Antibody variants against a plant ENTH domain

The target is the ENTH domain of At1g14910, a putative clathrin assembly protein from Arabidopsis thaliana. The binding site is a surface loop and its neighbouring helices, and the binder is an antibody Fv. Every structure and outcome here is computed, and no binding has been measured.

Target sequence: RVNSDYAELDVAIVKATNHVECPPKDRHLRKIFLATSAIRPRADVAYCIHALSRRLHKTRNWTVALKALLVIHRLLRDGDPTFREELLNFSQKGRIMQISNFKDDSSPVAWDCSGWVRTYALFLEERLECFRVLKYDI

Starting design: VH: QVQLQESGPGLVKPSETLSLTCTVSGFSLTIYTIHWVRQAPGKGLEWLGVIITENITFYNTPFTSRLTISVDTSKNQFSLKLSSVTAADTAVYYCARQEGRVIAHWGQGTLVTVSS VL: EIVLTQSPDFQSVTPKEKVTITCRASQSVPSNLHWYQQKPDQSPKLLIKHASTLHSGIPSRFSGSGSGTDFTLTINSLEAEDAATYYCQQYGSIPWTFGQGTKLEIK

A model of the two together, with the target as the first chain:
């Protein structure tokens, strides 16, 4: 089932997380930021999280996985607070960046990069957990 | 207690620029979403635009060439400028704060009359 | 742009009666619609958010329903202080838009 209401966002996510070994391009990131901004319905933010999660969990390519994590990181750092709120809600059922078994064995370099991908995912999960604790402790 | 107060000249001549200030208090300016809405006498509400944190703005289509919304966080002030005004721009102008996905807190409004 | 069309434009009503106001969107806005009340010389006041959620402090005689393109605001037993103009507002698409308003007066 294709959701045509999110076609532009889907394209932006794919282009921001493509196989090219360079940072996500700003023009694709801007589309993702706008789609998750304060003036968009929270359902659109939730859709973006679902789409990024799908991208992250279905790929076996280390560059795609790393760029998906980078996009999530940028949204957490620079995006609207509702992105973090919705991500926390989504993670109530399981850790969204739980990719401890991620492996890209297409080359020796990709194998080594898989370790960085798993480590980066753990870092982001820990950061999200710290936010959950500090929010409730304050 | 969130407060917003519009202020401005009340009377503006045709072809000139309408300038309004919205002074705010009772919330953090590290994150903000402030809308401007107007209402011509006896008419309905018209959404003009919004400014979001990092000075990101969105304007209603008819106003994209004439409207500027800005912020000075050091003064707790948001500003609206509408250039090349005509009698059709006579209205009560509101600034309002979004909370969640709702325009929750409205200023009292200020009437601007465009007349020679 | 999503156009919201309210019906009726104007209604003269008797206290204690049930009042229904409709809002039709030119494109689907799932539940991304709010209702506001505006009394003369006052700023708009939020009544119903997200199509059907009663805002804090609003009397339970107000309710909202609908999704997609067809929405309804209901006042179950009209009070004299409910004489006002009512607006629907969508936030599903930029620009945000308001309906043209429905004015309620007491007979």
């Amino acid at each position: 089932r294709v959701n045509s209401d999110y076609a532009e966002l889907d394209v932006a996510i794919v282009k921001a997380t493509n196989h090219v070994e360079c940072p996500p391009k700003d023009r694709h990131l801007r589309k993702i930021f706008l789609a998750t901004s304060a003036i968009r319905p929270r359902a659109d933010v939730a859709y973006c999280i679902h789409a990024l999660s799908r991208r992250l969990h279905k790929t076996r390519n280390w560059t795609v996985a790393l760029k998906a994590l980078l996009v999530i990181h940028r949204l957490l750092r620079d995006g609207d607070p509702t992105f973090r709120e919705e991500l926390l809600n989504f993670s109530q059922k399981g850790r969204i960046m739980q990719i401890s078994n991620f492996k890209d064995d297409s080359s020796p370099v990709a194998w080594d990069c898989s370790g960085w991908v798993r480590t980066y995912a753990l870092f982001l999960e820990e950061r999200l957990e710290c936010f959950r604790v500090l929010k409730y402790d304050i | 207690q969130v407060q917003l107060q519009e202020s401005g000249p009340g009377l503006v001549k045709p072809s000139e620029t309408l300038s309004l200030t919205c002074t705010v208090s009772g919330f953090s300016l590290t994150i903000y979403t402030i809308h401007w809405v107007r209402q011509a006498p006896g008419k309905g509400l018209e959404w003009l635009g919004v400014i979001i944190t990092e000075n990101i703005t969105f304007y209603n289509t008819p106003f994209t060439s004439r409207l500027t919304i800005s912020v000075d966080t050091s003064k707790n002030q948001f500003s609206l400028k509408l250039s090349s005004v005509t009698a059709a721009d006579t209205a009560v102008y509101y600034c309002a704060r979004q909370e969640g996905r709702v325009i929750a807190h409205w200023g009292q409004g200020t009437l601007v009359t465009v007349s020679s | 742009e999503i156009v919201l069309t309210q019906s009726p434009d104007f209604q003269s009503v008797t206290p204690k009666e049930k009042v229904t106001i409709t809002c039709r969107a030119s494109q689907s806005v799932p539940s991304n619609l709010h209702w506001y009340q505006q009394k003369p010389d006052q700023s708009p006041k939020l009544l119903i958010k997200h199509a059907s959620t009663l805002h804090s402090g609003i009397p339970s005689r107000f309710s909202g329903s609908g999704s997609g393109t067809d929405f309804t605001l209901t006042i179950n037993s009209l009070e004299a202080e409910d004489a006002a103009t009512y607006y629907c507002q969508q936030y599903g698409s930029i620009p945000w838009t308001f309906g043209q308003g429905t004015k309620l007066e007491i007979k």

Binder residues carry H: or L: for the heavy or light chain, each numbered sequentially, and target residues have no prefix. At the start, H:Val50, H:Ile52, H:Phe58, L:Ile94 and L:Trp96 surround Ile39 of the target loop. L:Asn32 and L:Tyr91 lie against Pro41, while H:Gln98, H:Arg101 and L:Trp96 hydrogen-bond to the loop's backbone. Each round modifies the running best and is compared with it.

1. Problem: How does H:V50I alter the way the binder recognises the target? Solution: Predicted recognition worsens. This CDR-H2 position contacts Ile39 with either side chain, but its neighbours rearrange. H:Ile52 loses Ile39 and H:Phe58 loses Leu34, while H:Trp47 and H:Ile56 take up those respective contacts. The extra carbon may crowd the pocket around Ile39. Valine stays.

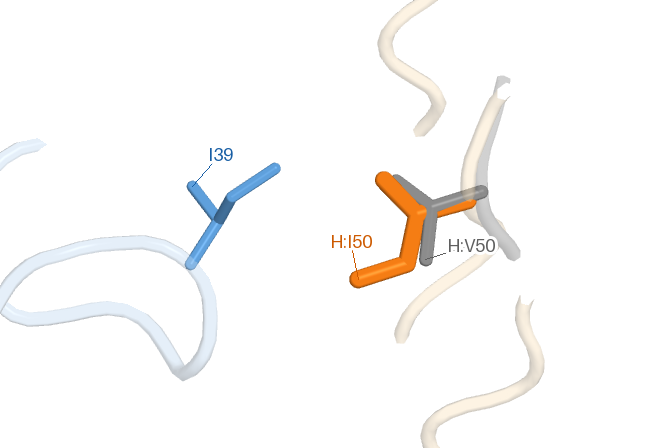
H:V50I beside Ile39, with the old side chain in gray, the new one in orange and the target in blue. Each close-up shows one of several predicted models, with close polar atoms joined by dashes; the text goes by what most predictions agree on, which may be fewer bonds.

2. Problem: Compared with the running best, does H:F58D + L:I94L improve binding? Solution: No, predicted binding declines sharply. Beforehand, H:Phe58 in CDR-H2 covers Leu34 and Ile39, and L:Ile94 in CDR-L3 also meets Ile39. Afterwards, the binder cannot be placed reliably. A charged aspartate beside two hydrophobic residues is a plausible cause, but this round cannot separate the substitutions. Both are dropped.

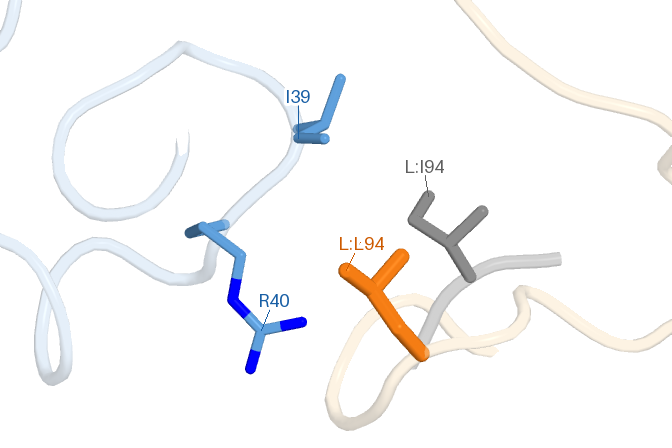
L:I94L with target residues Ile39 and Arg40.

3. Problem: What is the likely effect of L:N32Q? Solution: A large predicted loss in binding. The asparagine in CDR-L1 rests against Pro41, and glutamine carries the same amide one carbon further out. The variant has no dependable modelled position on the target, so its contacts cannot explain the loss. Asparagine stays.

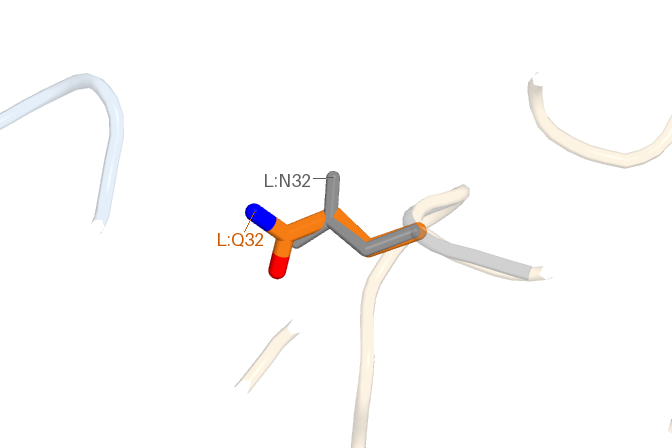
L:N32Q, with the old binder laid onto the new pose and no target residue near enough to draw.

4. Problem: Is H:G100R enhancing, neutral or detrimental for affinity? Solution: Neutral, as modelled. The glycine in CDR-H3 only grazes Ala38. Arginine reaches Glu85 and forms a salt bridge, but also brings its positive charge near Arg42. Attraction and repulsion may roughly cancel, and the starting design remains the running best.

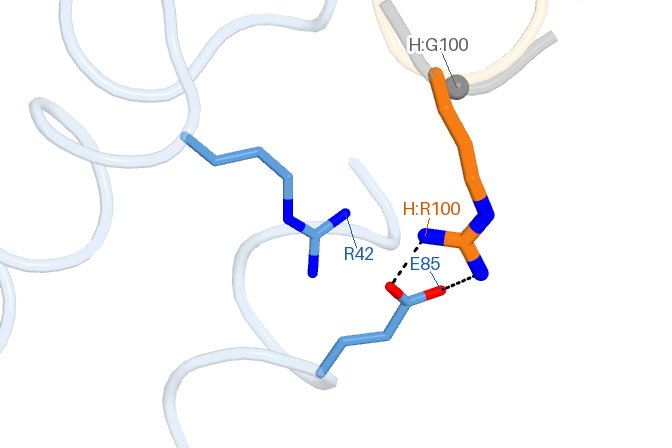
H:G100R with target residues Arg42 and Glu85.

5. Problem: How does H:T33Y + H:F58A alter recognition of the target? Solution: Predicted recognition improves greatly. Threonine in CDR-H1 scarcely reaches Ala38, whereas tyrosine lies against Ser37, Ala38 and Asp80 and hydrogen-bonds to Asp80 and the Ala38 backbone. Alanine at H:58 keeps the Leu34 contact but gives up Ile39. The binder shifts, bringing H:Ile56 onto Phe33, taking H:Ile31 off Pro81, and breaking the hydrogen bonds from H:Arg101 to Ala38 and L:Gly92 to Arg40. A ring with a polar tip seems well suited to bridging the loop and Asp80, though the alanine may also contribute. The pair is carried forward as the running best.

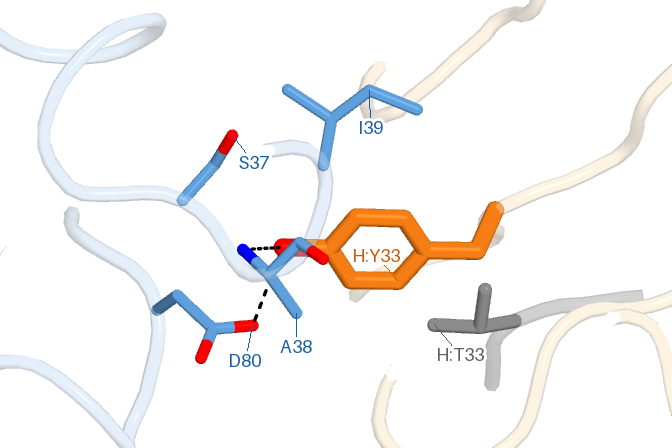
H:T33Y with target residues Ser37, Ala38, Ile39 and Asp80.

6. Problem: Does the H:Y33H version bind better than the running best? Solution: No, predicted binding is on a par. Histidine gives up tyrosine's packing and its bond to the Ala38 backbone, but hydrogen-bonds to Ser37 and Asp80, while H:Ile31 gains contact with Asp80. A smaller polar ring that still reaches Asp80 appears sufficient. Tyrosine is retained.

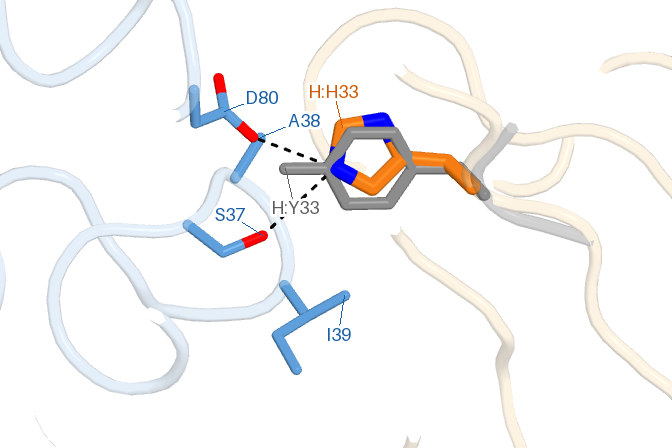
H:Y33H with target residues Ser37, Ala38, Ile39 and Asp80.

7. Problem: What is the likely effect of H:Y33N + H:I56E? Solution: A large loss in computed binding. The tyrosine links the loop to Asp80, and H:Ile56 in CDR-H2 covers Phe33 and Leu34. With both replaced, no trustworthy arrangement of the complex emerges. Asparagine may be too short to make the link, and glutamate may put a charge against a hydrophobic patch. Either could be responsible, and neither is kept.

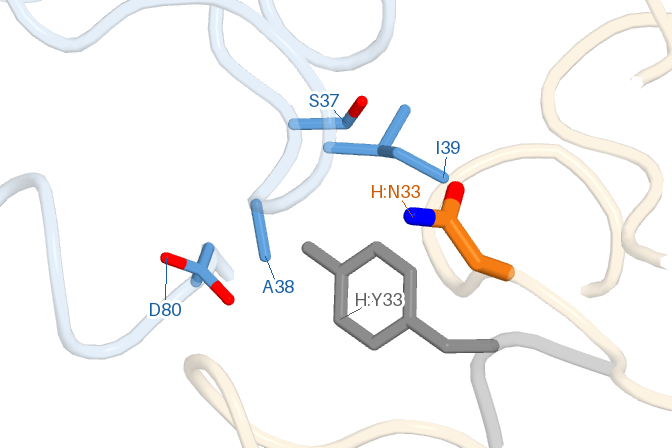
H:Y33N with target residues Ser37, Ala38, Ile39 and Asp80.

8. Problem: Would you class L:P30S as enhancing, neutral or detrimental? Solution: Neutral for predicted affinity. The proline in CDR-L1 has no consistent target contact, and serine merely brushes Arg1. Elsewhere, the L:Gly92 backbone bonds to Arg1 and L:Ile94 meets Arg40, while H:Tyr33 loses Ser37. These small exchanges seem to balance, and proline stays.

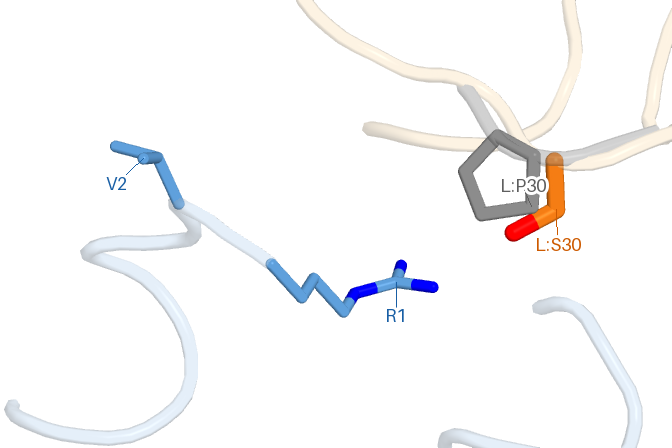
L:P30S with target residues Arg1 and Val2.

9. Problem: How does L:Q27S change the way the binder recognises the target? Solution: Modelled recognition probably worsens. Neither side chain at this CDR-L1 position holds a lasting contact with the target. H:Ile31 gains Asp80 and H:Arg101 moves away from the charge of Arg42, but neither change explains a decline. Glutamine stays.

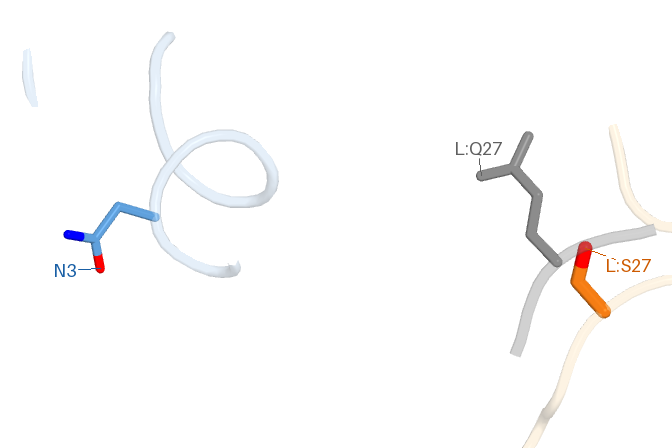
L:Q27S with target residue Asn3.

10. Problem: Compared with the running best, does H:H35V improve binding? Solution: No, predicted binding declines. The histidine in CDR-H1 lightly touches Ile39, whereas valine makes no regular contact. L:Asn32 also loses Pro41, although H:Arg101 gains a bond to the Ser37 backbone. Position H:35 usually lies near the junction of the two antibody chains, so histidine may help shape the pocket for the loop. It is retained.

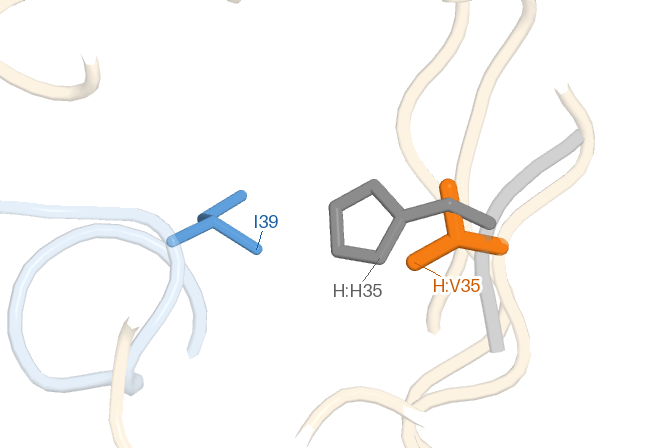
H:H35V with target residue Ile39.

11. Problem: What effect would you expect from H:Y33L? Solution: A predicted loss in binding. Leucine keeps contact with Ala38 but loses Ser37 and Asp80, and its side chain cannot make tyrosine's hydrogen bonds. H:Ile56 also leaves Phe33, and new light-chain contacts with Arg1 do not make up the difference. Together with the histidine result, this suggests that H:33 needs both reach and a hydrogen-bonding group. Tyrosine stays.

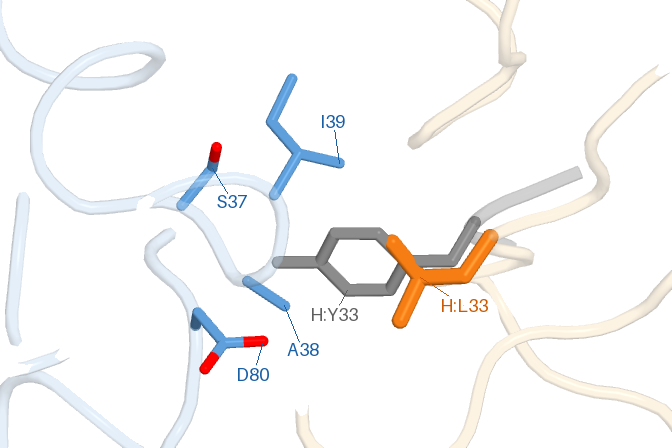
H:Y33L with target residues Ser37, Ala38, Ile39 and Asp80.

12. Problem: Is L:N32Y + L:I94L enhancing, neutral or detrimental? Solution: Neutral for computed affinity. Tyrosine rests on Pro41 as asparagine does, leucine keeps Ile39 and adds Leu34, and nearby L:Ser93 gains a hydrogen bond to Asp5. Tolerance of leucine here points to the aspartate as the likelier trouble in round 2. Tolerance of tyrosine suggests that size alone does not explain round 3, although the surrounding design now differs. Neither substitution is kept.

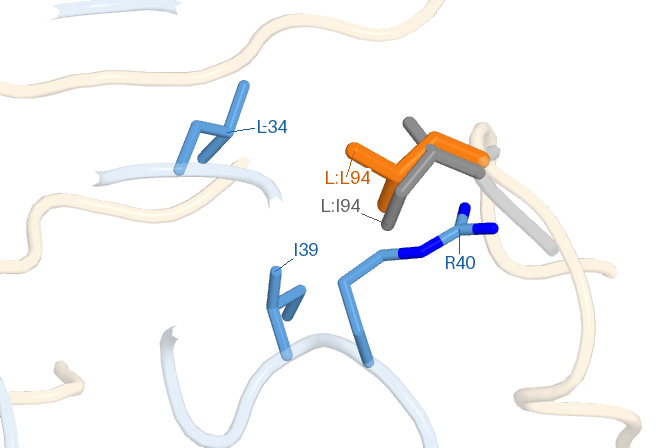
L:I94L with target residues Leu34, Ile39 and Arg40.

13. Problem: How does L:S31N alter recognition of the target? Solution: Predicted recognition improves slightly. Neither serine nor asparagine at this CDR-L1 position consistently touches the target, and no other contacts change, so the interface offers no explanation for the small gain. The substitution joins the running best.

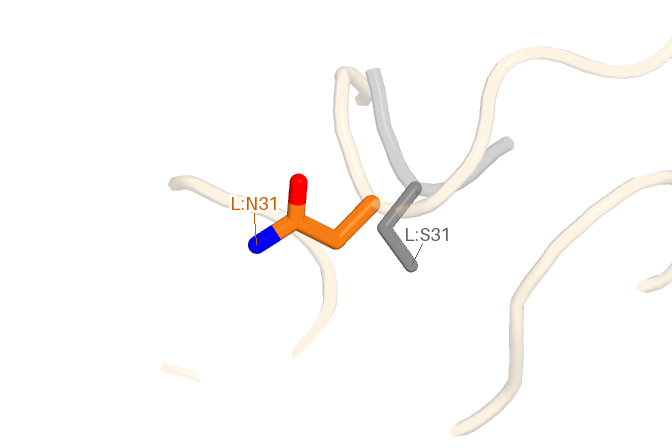
L:S31N, with no target residue near enough to draw.

14. Problem: Does the L:S93Q version bind better than the running best? Solution: No, modelled binding is about equal. Both side chains at this CDR-L3 position only skim Asp5 and Arg40, and the one contact gained is between H:Arg101 and Arg40. The longer polar side chain apparently finds no firm partner. Serine stays.

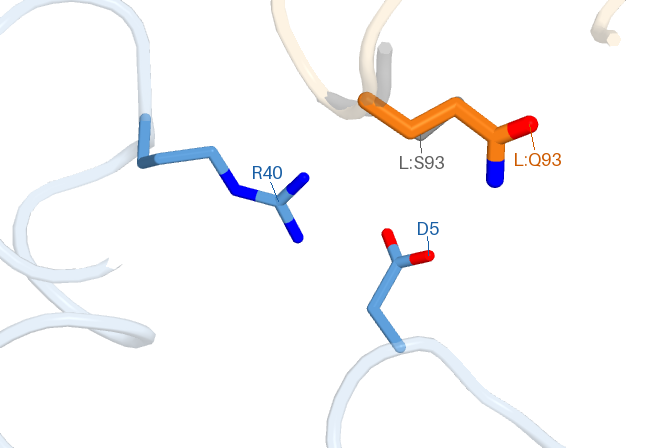
L:S93Q with target residues Asp5 and Arg40.

15. Problem: What is the likely effect of H:I56L? Solution: A predicted gain in binding. Isoleucine and leucine both sit against Phe33 and Leu34 on the target helix, so the contact partners alone do not explain it. Leucine is similarly hydrophobic but branches further from the backbone, which may let it fit this patch more comfortably. It is carried into the running best.

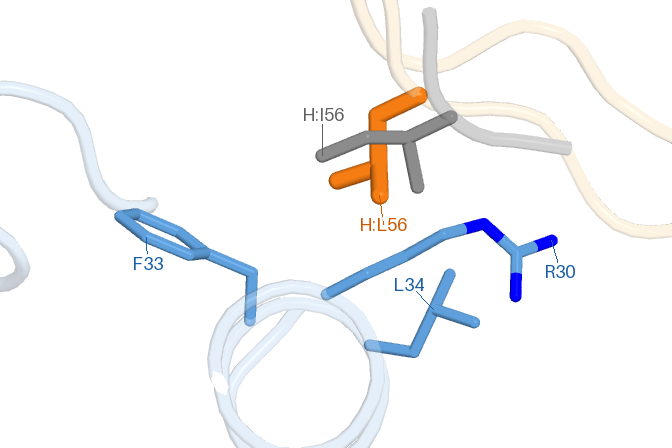
H:I56L with target residues Arg30, Phe33 and Leu34.

16. Problem: Would you class H:L29S as enhancing, neutral or detrimental? Solution: Neutral for predicted affinity. This CDR-H1 position makes no stable target contact before or after. H:Tyr33 loses its packing against Ser37 and H:Arg101 against Thr82, but that arginine also moves clear of the Arg42 charge, and the L:Gly92 backbone bonds to Arg1. These indirect effects may offset one another. Leucine stays.

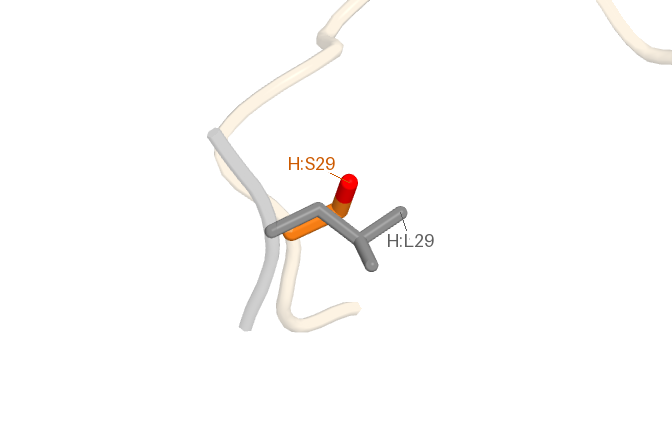
H:L29S, with no target residue near enough to draw.

17. Problem: How does L:Y91Q alter the way the binder recognises the target? Solution: Predicted recognition is essentially unchanged in strength. The tyrosine in CDR-L3 leans on Pro41, whereas glutamine hydrogen-bonds to the backbone of Ala38, Ile39 and Arg40. CDR-L1 gains bonds to Arg1, but packing is lost between H:Tyr33 and Asp80 and between H:Arg101 and both Pro41 and Arg42. The new hydrogen bonds seem only to repay the lost packing. Tyrosine is retained.

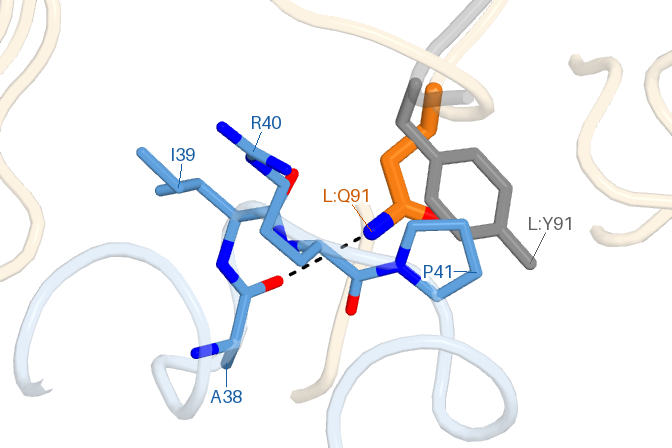
L:Y91Q with target residues Ala38, Ile39, Arg40 and Pro41.

18. Problem: Compared with the running best, does H:R101Q + L:S93Q improve binding? Solution: No, predicted binding declines. The arginine in CDR-H3 lies along Ala38, Pro41, Arg42 and Thr82, and hydrogen-bonds to Thr82 and the Arg40 backbone. Its replacement keeps only the backbone bond, while L:Gln93 just grazes Asp5 and Arg40. H:Tyr33, H:Thr57 and L:Tyr91 also lose contacts. Since L:S93Q alone is neutral in round 14, H:R101Q is the likelier cause: arginine's reach seems to outweigh any repulsion from Arg42. Both substitutions are dropped.

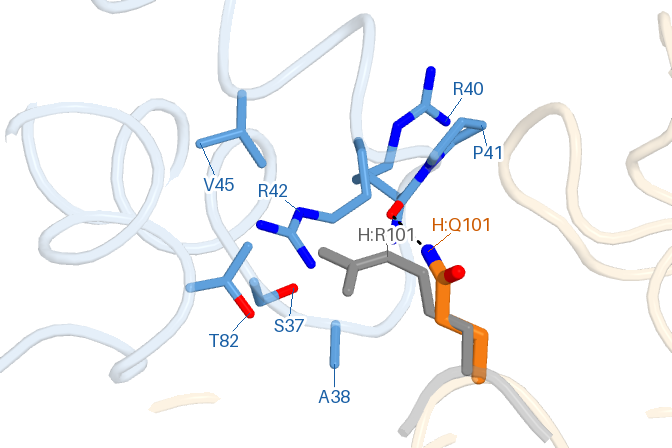
H:R101Q with target residues including Ala38, Arg40, Pro41, Arg42 and Thr82.

The best design overall comes from round 15 and carries H:T33Y + H:I56L + H:F58A + L:S31N. Its predicted binding is far better than that of the start, and its interface is modelled with confidence.

Final design: VH: QVQLQESGPGLVKPSETLSLTCTVSGFSLTIYYIHWVRQAPGKGLEWLGVIITENLTAYNTPFTSRLTISVDTSKNQFSLKLSSVTAADTAVYYCARQEGRVIAHWGQGTLVTVSS VL: EIVLTQSPDFQSVTPKEKVTITCRASQSVPNNLHWYQQKPDQSPKLLIKHASTLHSGIPSRFSGSGSGTDFTLTINSLEAEDAATYYCQQYGSIPWTFGQGTKLEIK

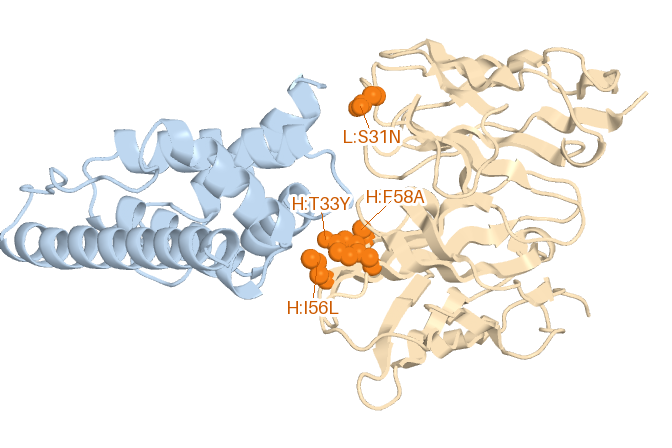
The whole final complex, with the target in pale blue, the binder in pale orange and side chains that differ from the start as orange spheres.

The predictions favor a binder that holds the loop from Ser37 to Pro41 by both its side chains and its backbone. H:Val50, H:Ile52, L:Ile94 and L:Trp96 give Ile39 a hydrophobic enclosure, while L:Asn32 and L:Tyr91 cover Pro41. H:Gln98, H:Arg101 and L:Trp96 supply hydrogen bonds to the backbone, and the long arginine also reaches Thr82.

Around that core, they favor a polar ring at H:33, tyrosine or histidine, that can bond to Asp80, and a hydrophobic residue at H:56 for Phe33 and Leu34, with leucine ahead of isoleucine. Alanine at H:58 works alongside that ring, and asparagine at L:31 brings a slight, unexplained advantage.

They disfavor enlarging H:Val50 to isoleucine, leucine at H:33, valine at H:35, glutamine at L:32 and probably serine at L:27. Paired substitutions also suggest avoiding acidic residues at H:56 and H:58, which face the hydrophobic patch, and avoiding a shorter side chain at H:101.